Student: This site on a GIY-YIG nuclease family protein from an unclassified Curtobacterium mixes hydrophobic side chains, exposed loop backbone and a helix carrying both charges. How does a nanobody satisfy all three?

The target is: MPLSSDERKTYRVYALVDPTNGVPYYVGQTANTLANRRQDHVRKSGNTRKGTWVRGLLSNHLEPQIVLLEELTGHRRDAYEREAYWIRKLRDEGQPLLN

The starting nanobody is: QVQLQESGGGLVQAGGSLRLSCAASGSVSGIYTMTWYRQAPGKQREWVATMFDGDVTAYASSVEGRFTLSRDNAKNTVYLQMNSLKPEDTAVYYCNLSQGSKKYWGQGTQVTVSS

In silico complex, binder last:
């Protein structure tokens, strides 16, 4: 049986923001709390451009700040659709997203 | 061209409140982001708060819970309500308007919080 409306979850579309200038560099989505998701980014930055940016912050004794963009209840695909919307919207505003 | 004018600064006792305004005039149209920064003497400018298009807000951790952004679109004005002010909030507060690659700065307004 495919996942149904009975398995709806609360998803949070969020931005990671540079604490020195308030500029969003990354948009994501999660079913977890924003605090836990931010910690995941700090602990597991990876070899992506976002990961390099996070490590740069850490080397200066800073951490990315996480900001809620939208909260929704639905399926994972709904969260992906809203994530894509926010990526496009912020890029159209001129924000330098690393996604 | 866009011109920004900050207002609402002043001297206030710790625990007090002020509301800053950043009014944009000139060729202001379309989507833009307004950001507040502050700079105390001898310190680097630090981010305070950002109003993205669509009334999405972000706050520096040092001010979250005490400062609140709001906007009056008819006046192209963003407000920063500052409550529970502390001496460490003392600074010149600047607003910035960012639209694509264009950035505009105001002249700043002094906020002084005495203990």
């Amino acid at each position: 049986m495919p996942l149904s409306s009975d398995e709806r979850k609360t998803y949070r579309v969020y931005a990671l923001v540079d604490p020195t200038n308030g500029v969003p560099y990354y948009v994501g989505q999660t079913a977890n709390t924003l605090a836990n998701r931010r910690q995941d980014h700090v602990r597991k930055s990876g070899n992506t451009r976002k990961g390099t940016w996070v490590r740069g912050l850490l080397s200066n004794h800073l951490e990315p700040q996480i900001v809620l963009l939208e909260e929704l209840t639905g399926h994972r695909r709904d969260a992906y659709e809203r994530e894509a919307y926010w990526i496009r919207k912020l890029r159209d505003e001129g924000q330098p997203l690393l996604n | 061209q866009v011109q920004l004018q900050e207002s609402g600064g002043g001297l206030v006792q710790a625990g007090g409140s002020l509301r800053l305004s950043c009014a944009a005039s000139g060729s202001v149209s379309g989507i833009y982001t307004m950001t507040w920064y502050r700079q105390a003497p001898g310190k680097q400018r630090e981010w305070v708060a950002t109003m993205f298009d669509g009334d999405v807000t972000a706050y520096a951790s040092s001010v979250e819970g005490r400062f609140t952004l709001s906007r009056d679109n008819a006046k192209n004005t963003v407000y920063l309500q500052m409550n529970s002010l502390k001496p460490e909030d003392t600074a010149v507060y600047y607003c910035n308007l960012s639209q694509g690659s264009k950035k505009y700065w105001g002249q700043g307004t002094q906020v002084t919080v005495s203990s």

Tutor: Take it design by design, comparing each with the parent, the best so far. The structures and outcomes come from computation, not experiment. Numbering is sequential along each chain, with no antibody scheme.

At the outset, the binder's framework residues Tyr37 and Trp47 meet the target's loop around Asn21. CDR2 lies against the target's strand residues Val67 and Leu69 and reaches its helix, where CDR1 also rests.

Student: Does Y59V, in CDR2, make this a better binder?

Tutor: No, it's predicted to be no different. The binder's Tyr59 hydrogen-bonds to the target's Gln65 through its backbone, and valine keeps that bond.

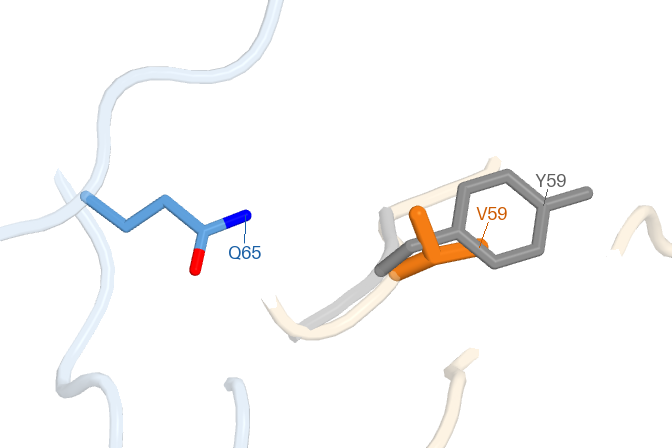
Y59V beside the target's Gln65, with the old side chain gray, the new one orange and target residues blue. Dashes in these pictures mark polar contacts in a single prediction; some don't hold up in repeat predictions, and the text doesn't count them.

Student: Does T50V, also in CDR2, bring about stronger binding than the parent's?

Tutor: No, predicted binding weakens. Either residue only grazes the target's Gly22, and the binder's Asp53 now presses against the target's Glu93. Crowding like charges or losing the hydroxyl may be the cost.

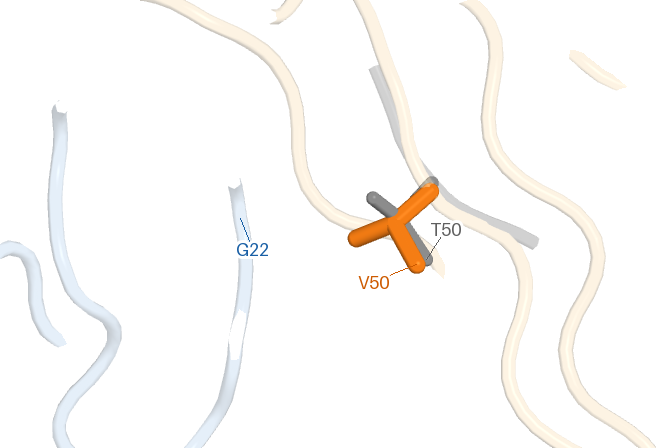
T50V and the target's Gly22.

Student: How would you tag Y59D: better, worse or tie?

Tutor: A predicted tie. The backbone bond to the target's Gln65 persists despite the added charge.

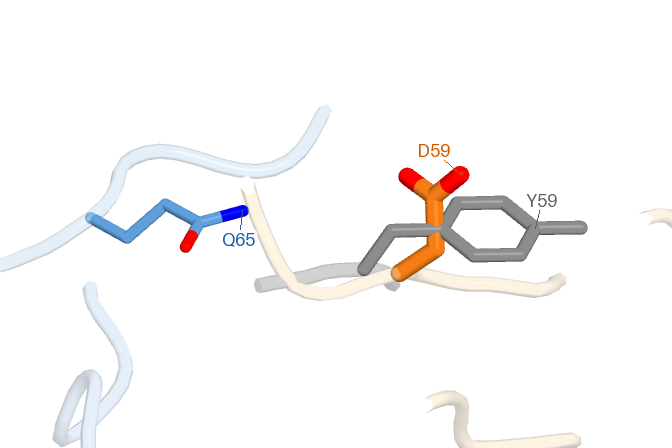
Y59D and the target's Gln65.

Student: I need a binder at least as good as the parent. Does Y59G clear that bar?

Tutor: Yes, it's predicted to match it. Even glycine holds the bond to the target's Gln65, so this position seems to contribute only its backbone.

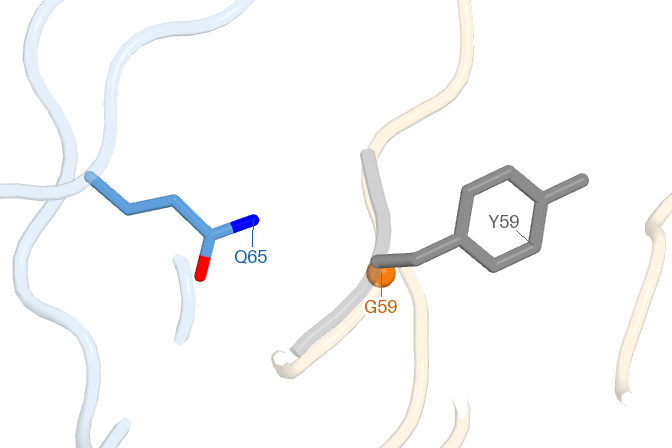
Y59G and the target's Gln65.

Student: If a design with I31Y in CDR1 and T50Y were built, would it beat the parent?

Tutor: Probably not; it's predicted to fall far short. In the parent, Ile31 rests on the target's Glu93 and Thr50 skims its Gly22. With two tyrosines, no reliable binding arrangement emerges. The rings may be too bulky, but neither can be blamed individually.

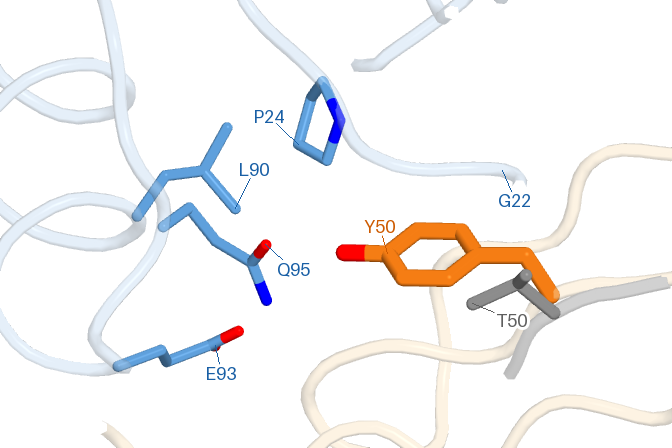
T50Y, overlaid on the parent's pose, with the target's Gly22, Pro24, Leu90, Glu93 and Gln95.

Student: Does G100R, in CDR3, make a better binder?

Tutor: Yes, by prediction, and it becomes the parent. Glycine brushes the target's Glu93 and Gly94; arginine brushes just Glu93, with no salt bridge. However, the binder's neighboring Ser101 gains a backbone-to-backbone hydrogen bond with Glu93. Replacing flexible glycine may help settle the loop.

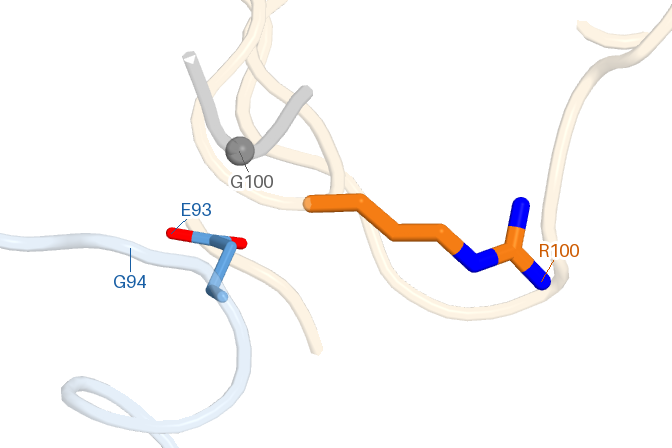
G100R with the target's Glu93 and Gly94.

Student: Does V56Y, in CDR2, strengthen binding?

Tutor: No, predicted binding weakens sharply. Valine nestles against the target's Leu69 and Trp86, whereas tyrosine leaves Trp86 and lies along Leu68, Leu69 and Glu70. The binder's Phe52 picks up the target's Val67, but its Ala58 loses Val67 and its Ile31 loses Glu93. The large ring apparently displaces the binder.

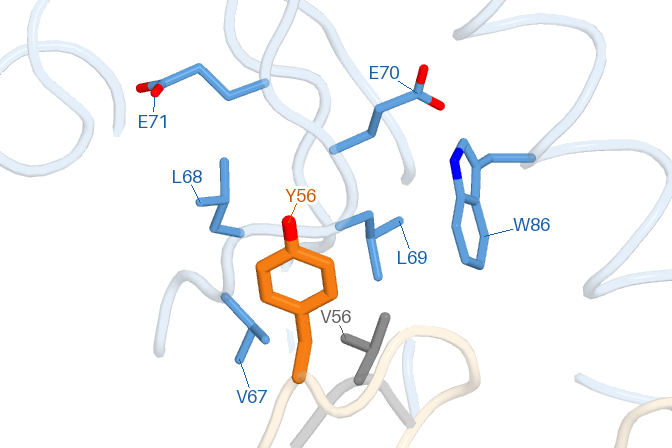
V56Y with the target's Val67 through Glu71 and Trp86.

Student: Better, worse or tie for R100S?

Tutor: A tie in the predictions, so arginine stays. Serine only skims the target's Asp92 and Glu93, yet does as well. That suggests the earlier gain owes more to replacing glycine than to adding positive charge.

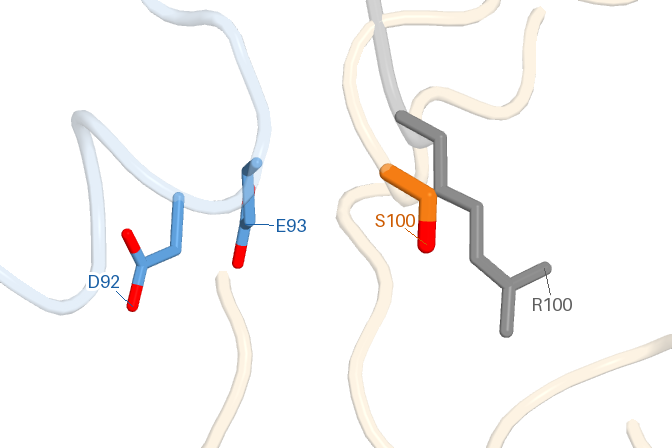
R100S with the target's Asp92 and Glu93.

Student: Does I31D together with S98R, in CDR3, at least match the parent?

Tutor: Yes, and it's predicted to surpass it, so both carry forward. Where isoleucine leans on the target's acidic Glu93, Asp31 packs against its Lys89 and forms a salt bridge. Ser98 hardly reaches the target, while the longer Arg98 hydrogen-bonds to the backbone of its Gly94 and lies against its Gln95. The binder's Phe52 also gains contact with the target's Leu90. Both mutations look useful, but their shares can't be separated.

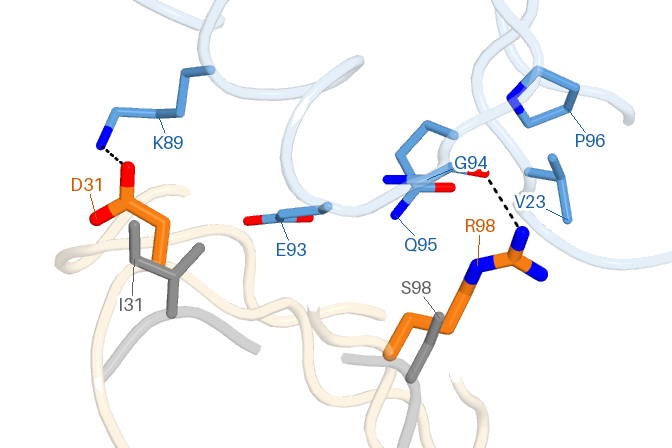
I31D and S98R with the target's Lys89, Glu93, Gly94 and Gln95.

Student: Would a design with D53T, in CDR2, beat that parent?

Tutor: Most likely, yes, on the predictions, and it takes over. Aspartate forms a salt bridge with the target's Lys89; threonine gives that up but packs against both Lys89 and Trp86. The binder also loses Trp47's backbone bond to the target's Thr20 and Phe52's contact with its Leu90. With the binder's Asp31 already pairing with Lys89, a second acid so near the target's Glu93 may be a liability.

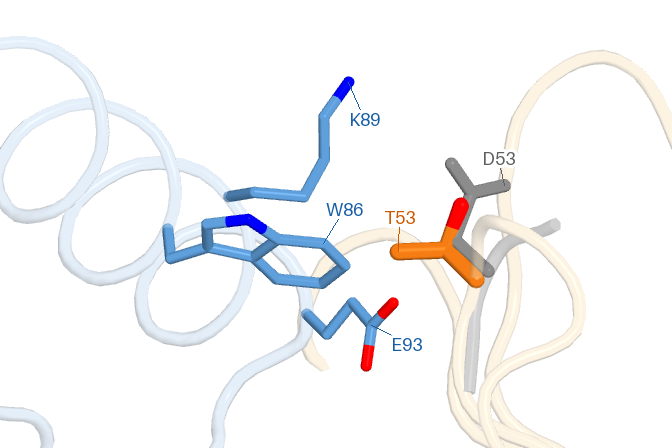
D53T with the target's Trp86, Lys89 and Glu93.

Student: Is the binder better with R98Y?

Tutor: No, it's predicted to be far worse. Tyrosine keeps the hydrogen bond to the target's Gly94 backbone and adds packing on Gly94 and Gln95. Meanwhile the binder's Asp31 stops packing on the target's Lys89, and its Ser101 loses a backbone bond that the parent makes to the target's Asp92. A rigid, neutral ring may suit the end of this acidic helix less than arginine does.

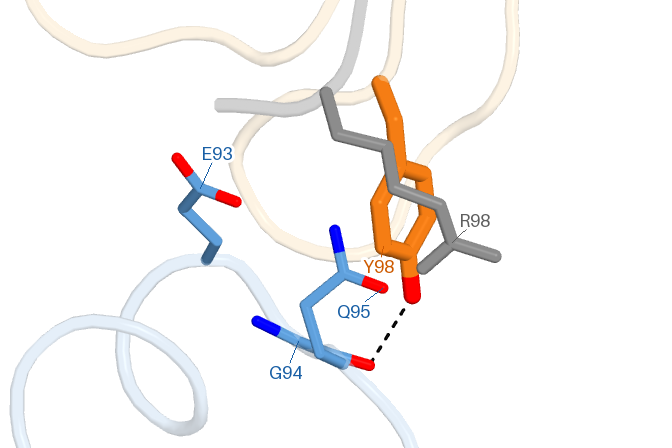
R98Y with the target's Glu93, Gly94 and Gln95.

Student: Does V56L bring stronger binding?

Tutor: No, computed binding is much weaker. Valine in this parent touches the target's Leu69; leucine adds Trp86, and the binder's Thr50 gains a hydrogen bond to the target's Gly22 backbone. The same Asp31 and Ser101 contacts vanish as with R98Y. Leucine may be the wrong shape, though the contacts don't explain so large a drop.

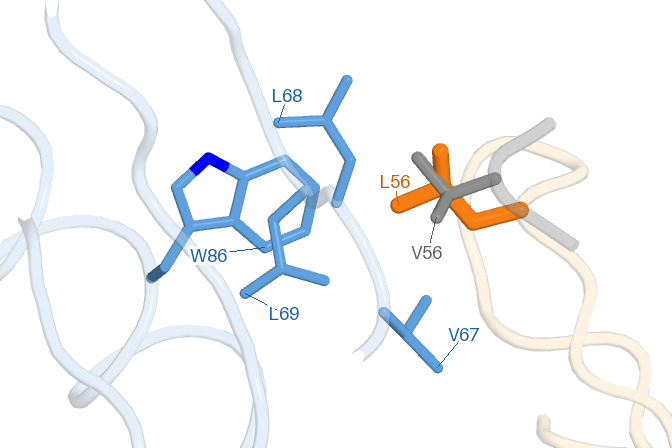
V56L with the target's Val67, Leu68, Leu69 and Trp86.

Student: Which tag does R98K get?

Tutor: Worse, by prediction. Lysine keeps the charge and the bond to the target's Gly94, and packs there too, while the binder's Ser101 loses its bond to the target's Asp92. Charge alone seems insufficient; arginine's flat guanidinium group, with its several hydrogen-bond donors, may matter.

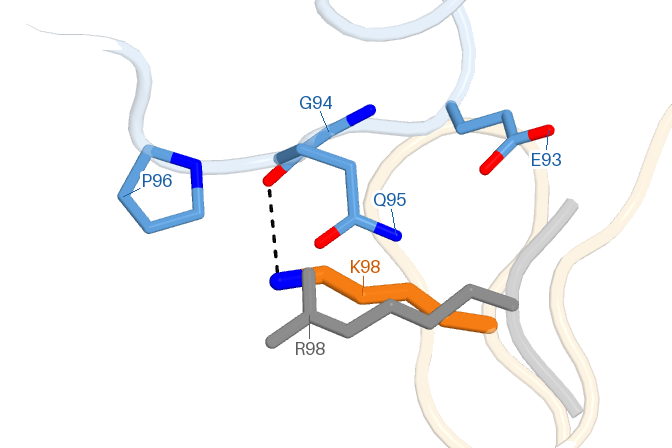
R98K with the target's Glu93, Gly94, Gln95 and Pro96.

Student: Is F52Y, in CDR2, at least as good as the parent?

Tutor: Yes, a predicted match, so the parent stays. Both rings sit on the target's Pro24, and tyrosine also touches Gly22 and hydrogen-bonds to its backbone. The binder's Trp47 trades the target's Val17 for Thr20, while Asp31's packing on Lys89 and Ser101's bond to Asp92 disappear. Gains and losses appear to cancel.

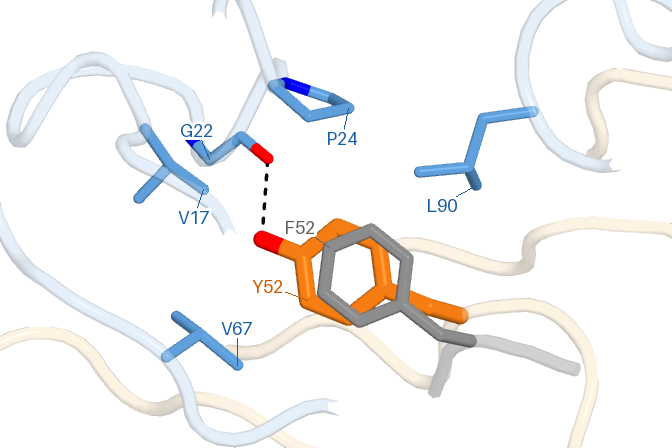
F52Y with the target's Val17, Gly22 and Pro24.

Student: If V56I and T57N were built into CDR2 together, would that design win?

Tutor: Probably not; they're predicted to be even, and neither mutation is kept. Isoleucine adds the target's Trp86 to valine's Leu69 contact, and either residue at 57 only grazes its Val67. The binder's Thr50 bonds to the target's Gly22 and its Phe52 reaches Val17, but its Ala58 leaves Val67. Isoleucine touches the same residues as leucine, so branching next to the backbone, as in valine, may be what counts. Asn57 could also be compensating.

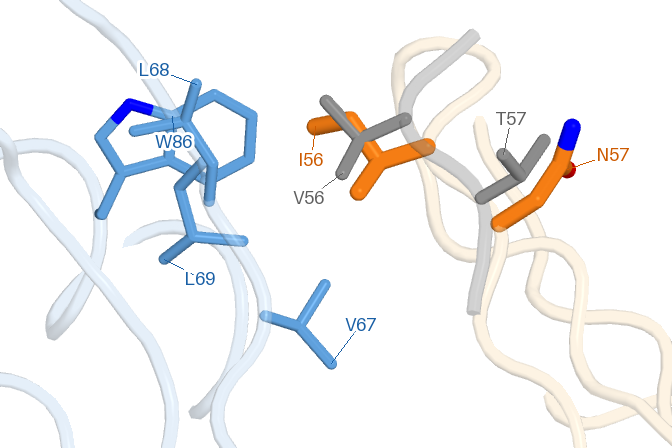
V56I and T57N with the target's Val67, Leu68, Leu69 and Trp86.

Student: Does Y32H, in CDR1, combined with F52Y make a better binder?

Tutor: Yes, it's predicted to, and both are kept. Tyr32 scarcely meets the target's Glu93, whereas His32 hydrogen-bonds to it through its own backbone. Tyr52 again bonds to the target's Gly22 and covers Pro24. The binder's Thr53 gains packing on Glu93, its Trp47 swaps Val17 for Thr20, and its Ser101 loses the bond to Asp92. Since F52Y alone ties, Y32H appears to make the difference, at least alongside Tyr52, perhaps by letting CDR1 sit closer.

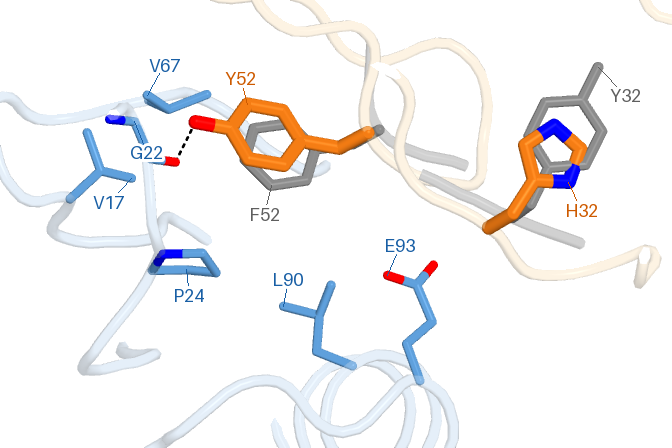
Y32H and F52Y with the target's Gly22, Pro24 and Glu93.

Student: Which design is best overall?

Tutor: That one, carrying I31D, Y32H, F52Y, D53T, S98R and G100R. It has a confidently modelled interface and is predicted to bind far better than the start.

Its sequence is: QVQLQESGGGLVQAGGSLRLSCAASGSVSGDHTMTWYRQAPGKQREWVATMYTGDVTAYASSVEGRFTLSRDNAKNTVYLQMNSLKPEDTAVYYCNLRQRSKKYWGQGTQVTVSS

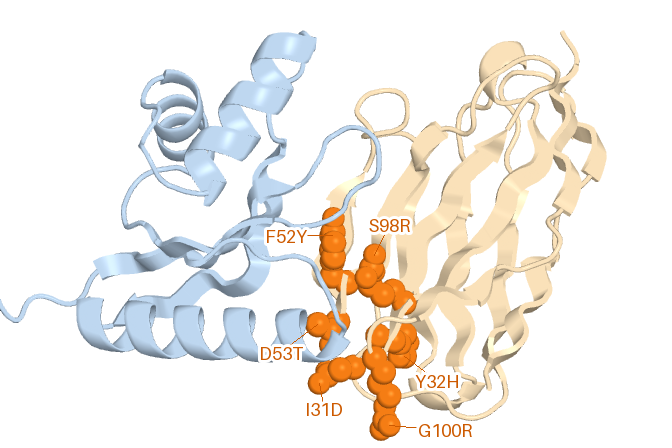
The final complex, with the target pale blue, the binder pale orange and side chains that differ from the start as orange spheres.

Student: So what does this target want from a binder?

Tutor: Along its helix and the following loop, the predictions favor polar partners: Asp31 for the target's Lys89, a small neutral Thr53 beside it, and Arg98 for the Gly94 backbone and Gln95. The target's Glu93 is a hub, hydrogen-bonding with the binder's Thr33 and the backbones of His32, Arg100 and Ser101. At binder position 100, arginine or serine is preferred to glycine.

Across the rest of the site, they favor an aromatic ring at binder position 52 over the target's Pro24, and a compact, beta-branched residue at 56 against its Leu69. The binder's Tyr37, Trp47 and Ala58 make contacts throughout much of the series but are never varied, while 59 tolerates very different side chains.

The predictions discourage leucine or tyrosine at 56, lysine or tyrosine at 98, valine at 50, tyrosines at 31 and 50 together, and an acid at 53 once Asp31 is present. Extra contact at the mutated residue is no guarantee of a gain, so check what the rest of the interface gives up.